User: How can an antibody grip a site that mixes greasy side chains with charges and exposed loop backbone? The target is a CBS domain-containing protein from the Terrabacteria group, possibly just one domain of it.

Target: MLTVADIMTPNVTTIASGATVAEAIDLMQQRQIRALLVEHRSQDMPFGMVTERDIVYTVVARGHNPEKVLVQDIMRQPCISLAPHLTIQEASQVLSDTSMQRAPVVQDGRLLGVISVTDIFMRGISEPALSH

Starting antibody Fv: VH: EVQLQQSGPDLVKPGASVKISCKTSGYKSNVYFMHWVKQSHGKSLEWIGGIFVIDDSASYNQKFKDKATMTVDKSSSTGYMELRSLTSEDSAVYYCTRTIIKGGFIFAFAYWGQGTLVTVSS VL: DIQMTQTTSSLSASLGDRVTITCSASQGINKYLNWYQQKPDGTVKLLIYYASNLQSGVPSRFSGSGSGTDYSLTISNLEPEDIATYYCQQYSSSPWTFGGGTKLEIK

Predicted complex (target, then binder):
Amino acid sequence: MLTVADIMTPNVTTIASGATVAEAIDLMQQRQIRALLVEHRSQDMPFGMVTERDIVYTVVARGHNPEKVLVQDIMRQPCISLAPHLTIQEASQVLSDTSMQRAPVVQDGRLLGVISVTDIFMRGISEPALSH
Amino acid sequence: EVQLQQSGPDLVKPGASVKISCKTSGYKSNVYFMHWVKQSHGKSLEWIGGIFVIDDSASYNQKFKDKATMTVDKSSSTGYMELRSLTSEDSAVYYCTRTIIKGGFIFAFAYWGQGTLVTVSS
Amino acid sequence: DIQMTQTTSSLSASLGDRVTITCSASQGINKYLNWYQQKPDGTVKLLIYYASNLQSGVPSRFSGSGSGTDYSLTISNLEPEDIATYYCQQYSSSPWTFGGGTKLEIK
Repeated sequence: MLTVADIMTPNVTTIASGATVAEAIDLMQQRQIRALLVEHRSQDMPFGMVTERDIVYTVVARGHNPEKVLVQDIMRQPCISLAPHLTIQEASQVLSDTSMQRAPVVQDGRLLGVISVTDIFMRGISEPALSH
Repeated sequence: EVQLQQSGPDLVKPGASVKISCKTSGYKSNVYFMHWVKQSHGKSLEWIGGIFVIDDSASYNQKFKDKATMTVDKSSSTGYMELRSLTSEDSAVYYCTRTIIKGGFIFAFAYWGQGTLVTVSS
Repeated sequence: DIQMTQTTSSLSASLGDRVTITCSASQGINKYLNWYQQKPDGTVKLLIYYASNLQSGVPSRFSGSGSGTDYSLTISNLEPEDIATYYCQQYSSSPWTFGGGTKLEIK
């Protein structure tokens, strides 16, 4: 049975909470990604997250200057994280029940990667069909 | 409606252990956190820790890391918290709670058990 | 750890009064704050989440406000069933911490 660890994206792009939204936009566009994890240095397991939707809805739509808005001002936290041993079915259930598109994969407070609906669709449901 | 039913009160001796149960009903999914909260002296509440039921991942308030162990039994929808090496400072009411999770970000203790009184006496 | 302070430990008010209970954090918590009611029998219930959102089933006479370090819970038109202790709780940083509580009594 495939697990989160088998199909997750291990090279996670993060940003500091004190960075500007302009810096977040640049990083997301440069890396062609739709969300950034925001590092939180407490023993709290959840990370923060800022998405392209958050930026468009809270900054662009309101006419705010992205150079004058900080990531911490618009990010959502805490973000639910998933353990790497979860099956793809269990991970899908978490994403569905919480209406999340992606989640950080964390073990013992360490960020290992990100799992997304796209990862599951592209790598999680086709593996059994390809095994023969 | 989500309901949490805790085990009855315990009178225990110093040095012993106690295991408190918390049975949950009215929710069909394993996608939730169960948390434990201590109330000493009838006034202060302290967060002990929480466990994400679907993946068994636990996080503890560092203050309780050597005192408490949380587990879950998914088949019976029951969480447990064991307190070890009991002293008089462990005498308190202990609550289990479940969070609401909105969009994966908003956490609040929406559902509470009735509390379990633990009394440590020699 | 983030300290949560409720400077008023006990408060007396008359039926029908507007009552405001305050809560201060030792650092900014960015509205990651909840309010709970504990009845004398020990029953605990969530009232307000994320500083200002009313939990389902809670009467609309309860409201929350605040930002940064300063938050408040307001009860408009106090009723007898509101005799309880009220706690704020932050979840901005681990460990999650509670205020010391404000006991509300009716004259």

Reply: It has to cover nonpolar surface while giving buried polar groups hydrogen-bond partners. All structures and outcomes here are computed predictions of the interface, not measurements. H: and L: mark the heavy and light chains, each numbered sequentially; unprefixed residues are the target's. Each round is compared with the reference, the best design so far.

User: What about H:p.Gly104Ile + H:p.Phe105Leu? In CDR-H3, H:Gly104 pairs backbones with Ile80, and H:Phe105 lies against Met49 and Arg76 through Cys79.

Reply: The modelled interface deteriorates. The antibody shifts, the pairing disappears and H:Leu105 finds no stable contact. Crowding at H:104, losing the ring, or both could be responsible.

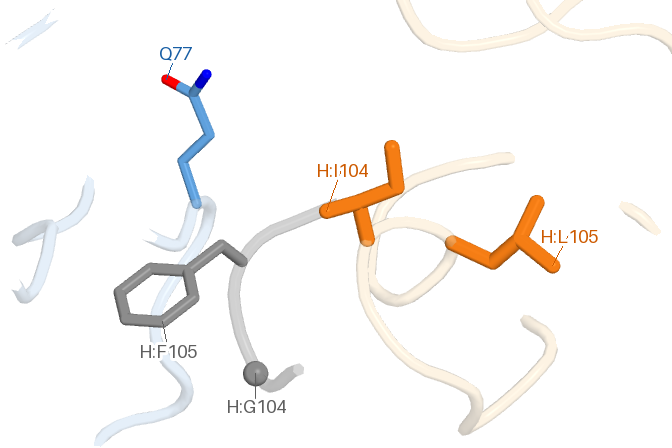
H:p.Gly104Ile + H:p.Phe105Leu near Gln77, with the old binder overlaid on the new pose (old side chains gray, new orange, target blue). Dashes in these pictures mark polar contacts in a single prediction; some don't hold up in repeat predictions, and the text doesn't count them.

User: And H:p.Gly103Asp + L:p.Ser92Tyr? H:Gly103 grazes Thr98 and Met100; the L:Ser92 backbone hydrogen-bonds to Gln77.

Reply: A predicted gain, and both swaps enter the reference. L:Tyr92 keeps that bond and rests on Met45, L:Ser94 now pairs backbones with Asp44, and H:Asp103 makes only glancing contacts. Covering methionine with a ring plausibly helps, though neither swap is isolated.

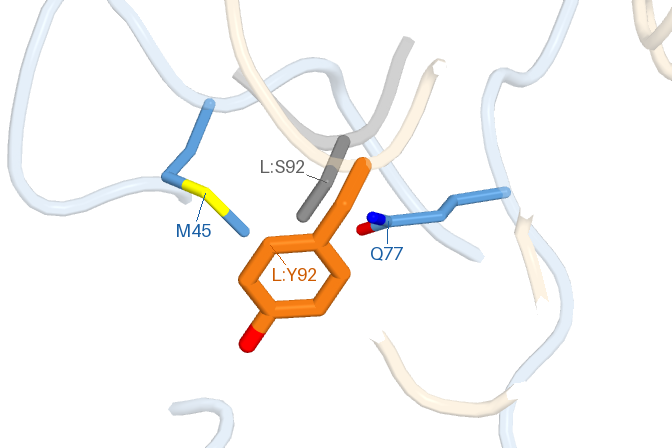
L:p.Ser92Tyr with Met45 and Gln77.

User: Next is H:p.Ile100Phe + H:p.Asp103Gly + L:p.Tyr92Asp. H:Ile100 has no stable contact, H:Asp103 brushes Arg76 and Thr98 through Met100, and L:Tyr92 meets Met45 and Gln77.

Reply: The predicted effect is negative. L:Asp92 bonds to Gln77 but leaves Met45; the Asp44 pairing and H:Ile101's contact with Thr98 also go. That fits a useful ring at L:92, without proving it.

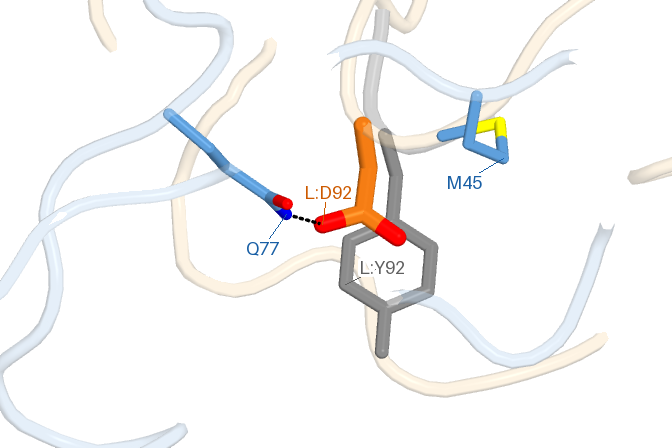
L:p.Tyr92Asp with Met45 and Gln77.

User: What of H:p.Asp55Ser + H:p.Ile100Leu? H:Asp55, in CDR-H2, sits against Ala83 and Leu86; H:Ile100 has no lasting contact.

Reply: The modelled interface improves, so both are carried forward. H:Ser55 touches Leu86 and bonds through its backbone to His85, while H:Leu100 stays off the target. Removing a charge beside nonpolar residues may help.

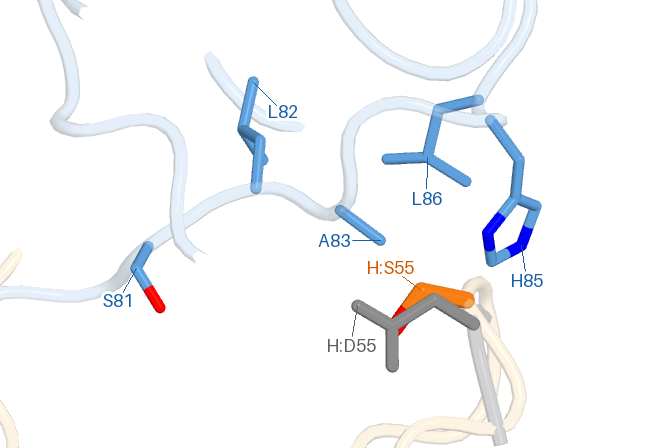
H:p.Asp55Ser with Ser81, Leu82, Ala83, His85 and Leu86.

User: How about H:p.Ser57Thr + H:p.Phe107Gln? H:Ser57 skims Ala83, and H:Phe107 has no regular partner.

Reply: The prediction is essentially unchanged, so the reference stands. H:Thr57 grazes Ala83 and His85, and H:Gln107 reaches Pro78. Added contact evidently need not pay.

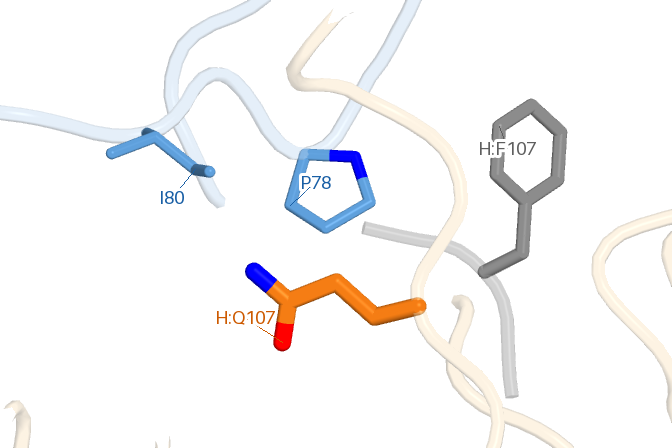
H:p.Phe107Gln with Pro78 and Ile80.

User: Consider H:p.Phe33Asp + L:p.Ser94Tyr. H:Phe33, in CDR-H1, covers Ile80; L:Ser94 pairs backbones with Asp44.

Reply: A large predicted loss. H:Asp33 leaves Ile80, L:Tyr94 trades the pairing for contact with Asp44 through Pro46, and the antibody shifts, pulling H:Val31 off Gln93 and Val94. Carboxylate is probably a poor partner for isoleucine, though the tyrosine may contribute.

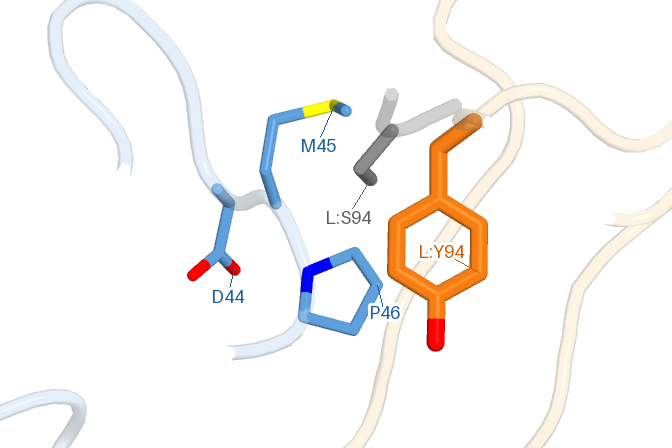
L:p.Ser94Tyr with Asp44, Met45 and Pro46.

User: And H:p.Asp103Glu + L:p.Tyr32Leu? H:Asp103 brushes Arg76, Thr98 and Met100; L:Tyr32 leans on Gln77 and bonds to Met75's backbone.

Reply: The predicted effect is neutral, and neither stays. The longer H:Glu103 forms a salt bridge with Arg76, and L:Asn30 bonds to Gln77. L:Leu32 retains Gln77 but loses the Met75 bond, so the changes may cancel.

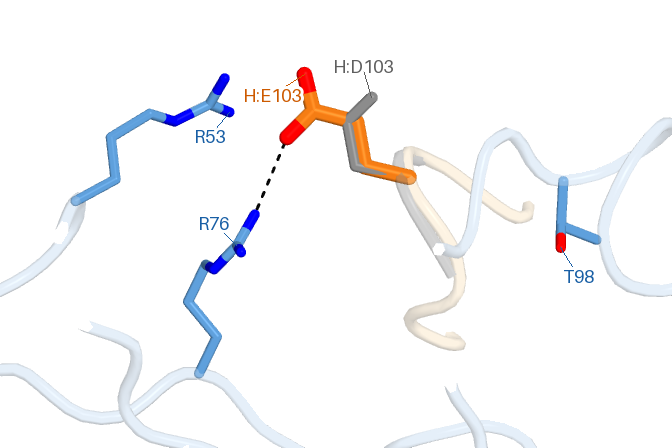
H:p.Asp103Glu with Arg53, Arg76 and Thr98.

User: What about H:p.Phe105Tyr + L:p.Tyr91Asn? H:Phe105 contacts Met49, Arg76, Gln77 and Cys79; L:Tyr91 rests on Pro78.

Reply: This brings a predicted loss. H:Tyr105 keeps the same partners, whereas L:Asn91 scarcely reaches Pro78. Proline packs well against aromatic rings, making L:91 the likelier cause, though the added hydroxyl could cost too.

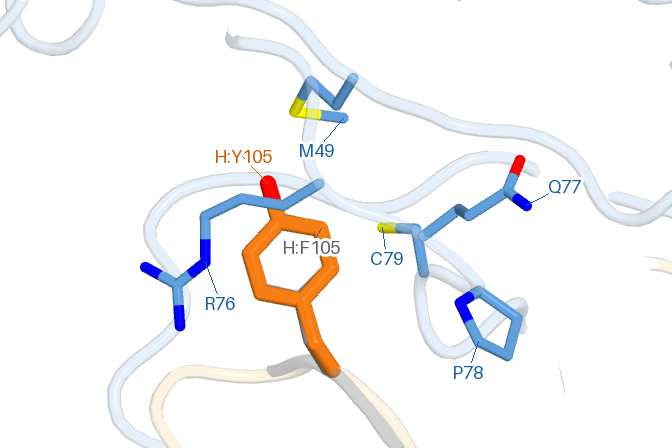
H:p.Phe105Tyr with Met49 and Arg76 through Cys79.

User: Then H:p.Asn30Leu + H:p.Thr99Pro? H:Asn30 grazes Gln93, and H:Thr99 has no stable target contact.

Reply: The modelled interface deteriorates sharply. H:Leu30 settles on Gln93, but H:Val31 loses it, and H:Ser55 leaves His85 and Leu86. Proline, which removes a backbone donor, may distort the base of CDR-H3.

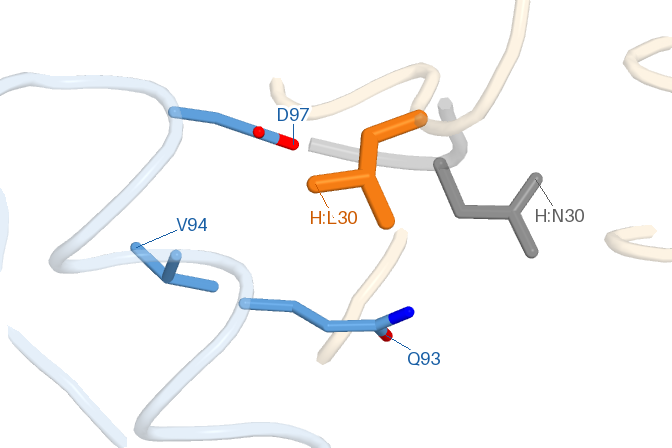
H:p.Asn30Leu with Gln93, Val94 and Asp97.

User: What does H:p.Ile101Phe + L:p.Tyr91Arg do? H:Ile101 touches Ile80 and Thr98; L:Tyr91 covers Pro78.

Reply: Its predicted effect is negative. H:Phe101 keeps only Ile80, and L:Arg91 merely brushes Gln77 and Pro78. Both give up packing, so either could account for it.

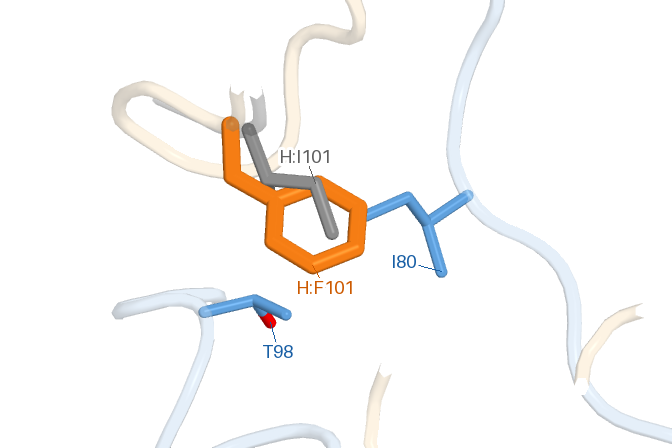
H:p.Ile101Phe with Ile80 and Thr98.

User: And H:p.Ile106Val + L:p.Ser94Ile? H:Ile106 pairs backbones with Pro78 and contacts it and Ile80; L:Ser94 pairs with Asp44.

Reply: The modelled interface holds level, leaving the reference in place. Both backbone pairings survive, although H:Val106 no longer packs against Pro78. Those bonds may matter more than the exact side chains.

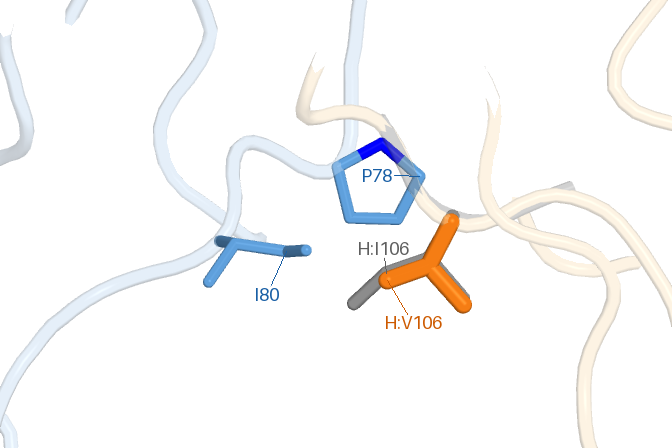
H:p.Ile106Val with Pro78 and Ile80.

User: How about H:p.Val31Trp + H:p.Phe52His + H:p.Phe105Asp? H:Val31 meets Gln93, Val94 and Asp97; H:Phe52 meets Ile80 and Val94; H:Phe105 spans Met49, Arg76, Gln77 and Cys79.

Reply: The predicted loss is large. No reliable pose emerges, so new contacts cannot be read. Adding bulk, polarity and charge at nonpolar positions together probably disrupts the fit.

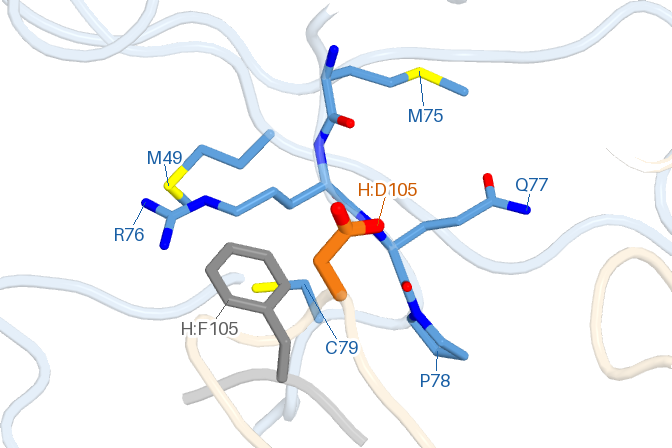
H:p.Phe105Asp overlaid on the earlier design's pose, with Met49 and Met75 through Cys79.

User: What of H:p.Met34Ile + H:p.Ala58Thr + H:p.Thr99Val? None of these residues steadily touches the target.

Reply: The predicted effect is positive, and all three join the reference. The new residues also stay off the target, so contacts do not explain it. These beta-branched side chains might support the strands beneath the loops.

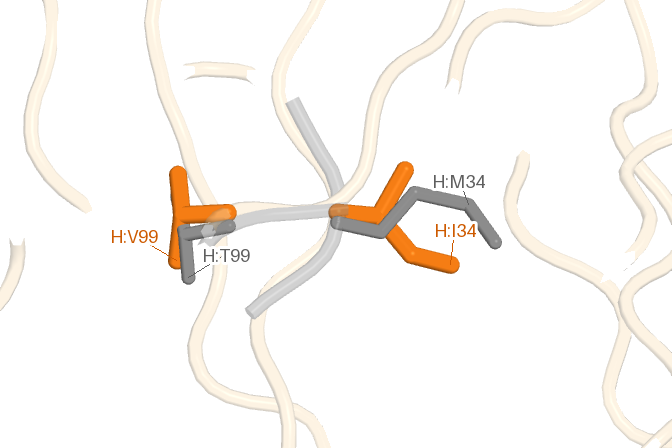
H:p.Met34Ile + H:p.Thr99Val, with no target residue close enough to draw.

User: And H:p.Asp103Glu + L:p.Tyr91Lys? H:Asp103 skims Arg76 and Thr98 through Met100; L:Tyr91 lies on Pro78.

Reply: The modelled interface deteriorates. The Arg76 salt bridge returns, L:Tyr32 bonds to Gln77's backbone and L:Trp96 reaches Pro46, but L:Lys91 only grazes Gln77 and Pro78. Since glutamate appeared in a neutral round, suspicion falls on losing the tyrosine.

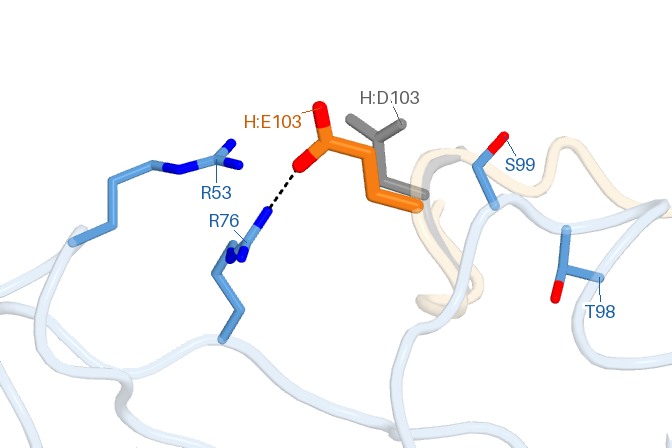
H:p.Asp103Glu with Arg53, Arg76, Thr98 and Ser99.

User: Consider L:p.Tyr32Asp + L:p.Tyr91Trp. L:Tyr32 engages Met75's backbone and Gln77; L:Tyr91 contacts Pro78.

Reply: A large predicted loss follows. L:Asp32 bonds to Gln77 but gives up the packing and the Met75 bond. L:Trp91 covers Pro78, yet H:Ile106 stops packing there. The larger ring may crowd it, while aspartate offers little nonpolar surface.

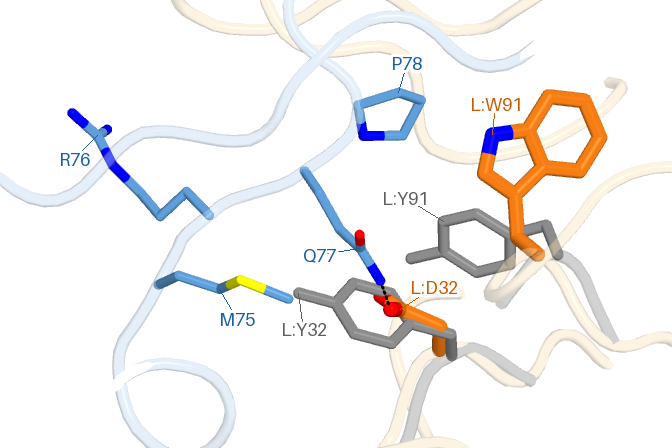
L:p.Tyr32Asp + L:p.Tyr91Trp with Met75 through Pro78.

User: What about H:p.Gly104Val + L:p.Tyr32Asn? H:Gly104 pairs backbones with Ile80 and Thr98; L:Tyr32 holds Met75 and Gln77.

Reply: The predicted effect is strongly negative. H:Val104 keeps the Ile80 bond and touches Met100, but loses Thr98. H:Phe33 leaves Ile80, and L:Asn32 hardly reaches Gln77. Branching at H:104 may strain the loop, and weaker packing at L:32 may add to that.

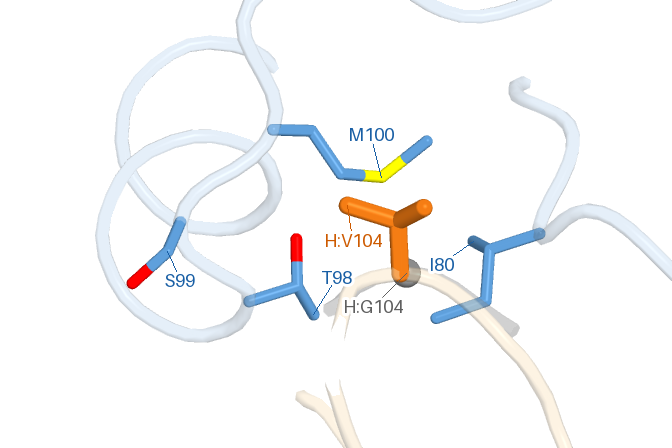
H:p.Gly104Val with Ile80, Thr98, Ser99 and Met100.

User: And H:p.Tyr27Lys + H:p.Ser55Leu + L:p.Asn30Asp? H:Tyr27 brushes Asp97, H:Ser55 meets His85 and Leu86, and L:Asn30 bonds to Gln72's backbone.

Reply: The modelled interface deteriorates greatly. H:Lys27 finds no partner, H:Leu55 keeps Leu86 but loses His85, and H:Phe52 leaves Val94. L:Asp30 loses its bond, plausibly because carboxylate cannot donate to a carbonyl. Leucine may also be too bulky at H:55.

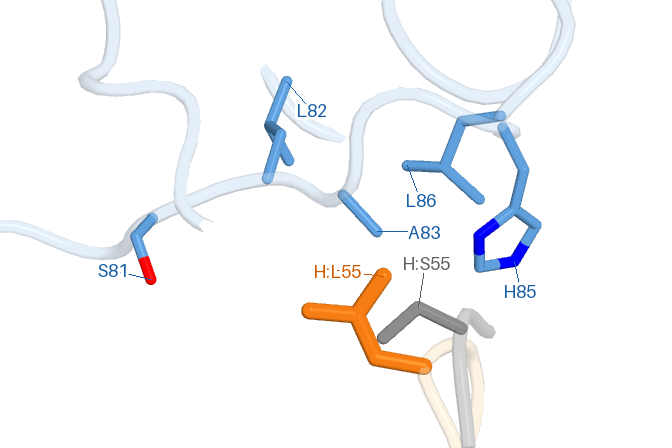
H:p.Ser55Leu with Ser81, Leu82, Ala83, His85 and Leu86.

User: Which design is best overall?

Reply: The reference carrying H:p.Met34Ile + H:p.Asp55Ser + H:p.Ala58Thr + H:p.Thr99Val + H:p.Ile100Leu + H:p.Gly103Asp + L:p.Ser92Tyr. It shows a large predicted gain over the start, with a confidently modelled interface.

Final sequence: VH: EVQLQQSGPDLVKPGASVKISCKTSGYKSNVYFIHWVKQSHGKSLEWIGGIFVISDSTSYNQKFKDKATMTVDKSSSTGYMELRSLTSEDSAVYYCTRVLIKDGFIFAFAYWGQGTLVTVSS VL: DIQMTQTTSSLSASLGDRVTITCSASQGINKYLNWYQQKPDGTVKLLIYYASNLQSGVPSRFSGSGSGTDYSLTISNLEPEDIATYYCQQYYSSPWTFGGGTKLEIK

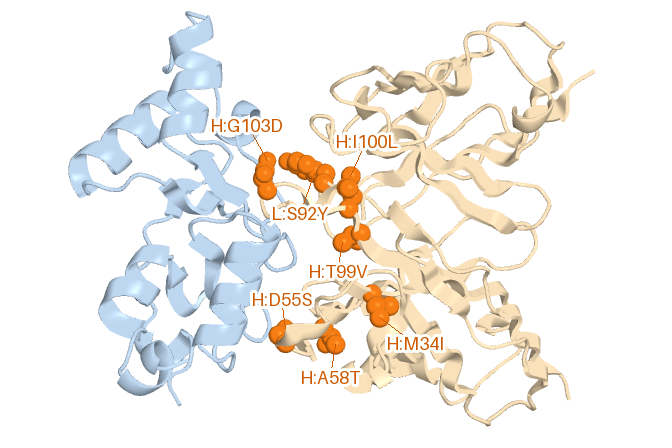
The final complex, with the target pale blue, the binder pale orange and changed side chains as orange spheres.

User: So what does this target want from a binder?

Reply: Swaps always came in groups, so individual preferences are inferences. The predictions favor a CDR-H3 that pairs backbones with Pro78, Ile80 and Thr98, using glycine at H:104 and isoleucine or valine at H:106, with phenylalanine between them against Met49 and Arg76.

They favor nonpolar cover for Ile80 and Val94 from H:Val31, H:Phe33, H:Phe52, H:Ile54 and H:Ile101, and small, neutral H:Ser55 beside His85. In the light chain, they favor tyrosines at L:91 on Pro78 and L:92 on Met45, tyrosine or perhaps leucine at L:32 against Gln77, and a hydrogen-bond donor at L:30. Beta-branched residues at H:34, H:58 and H:99 may help indirectly.

They disfavor charged or small polar replacements for those rings, branching at H:104, proline at H:99, and giving up packing for a salt bridge to Arg76.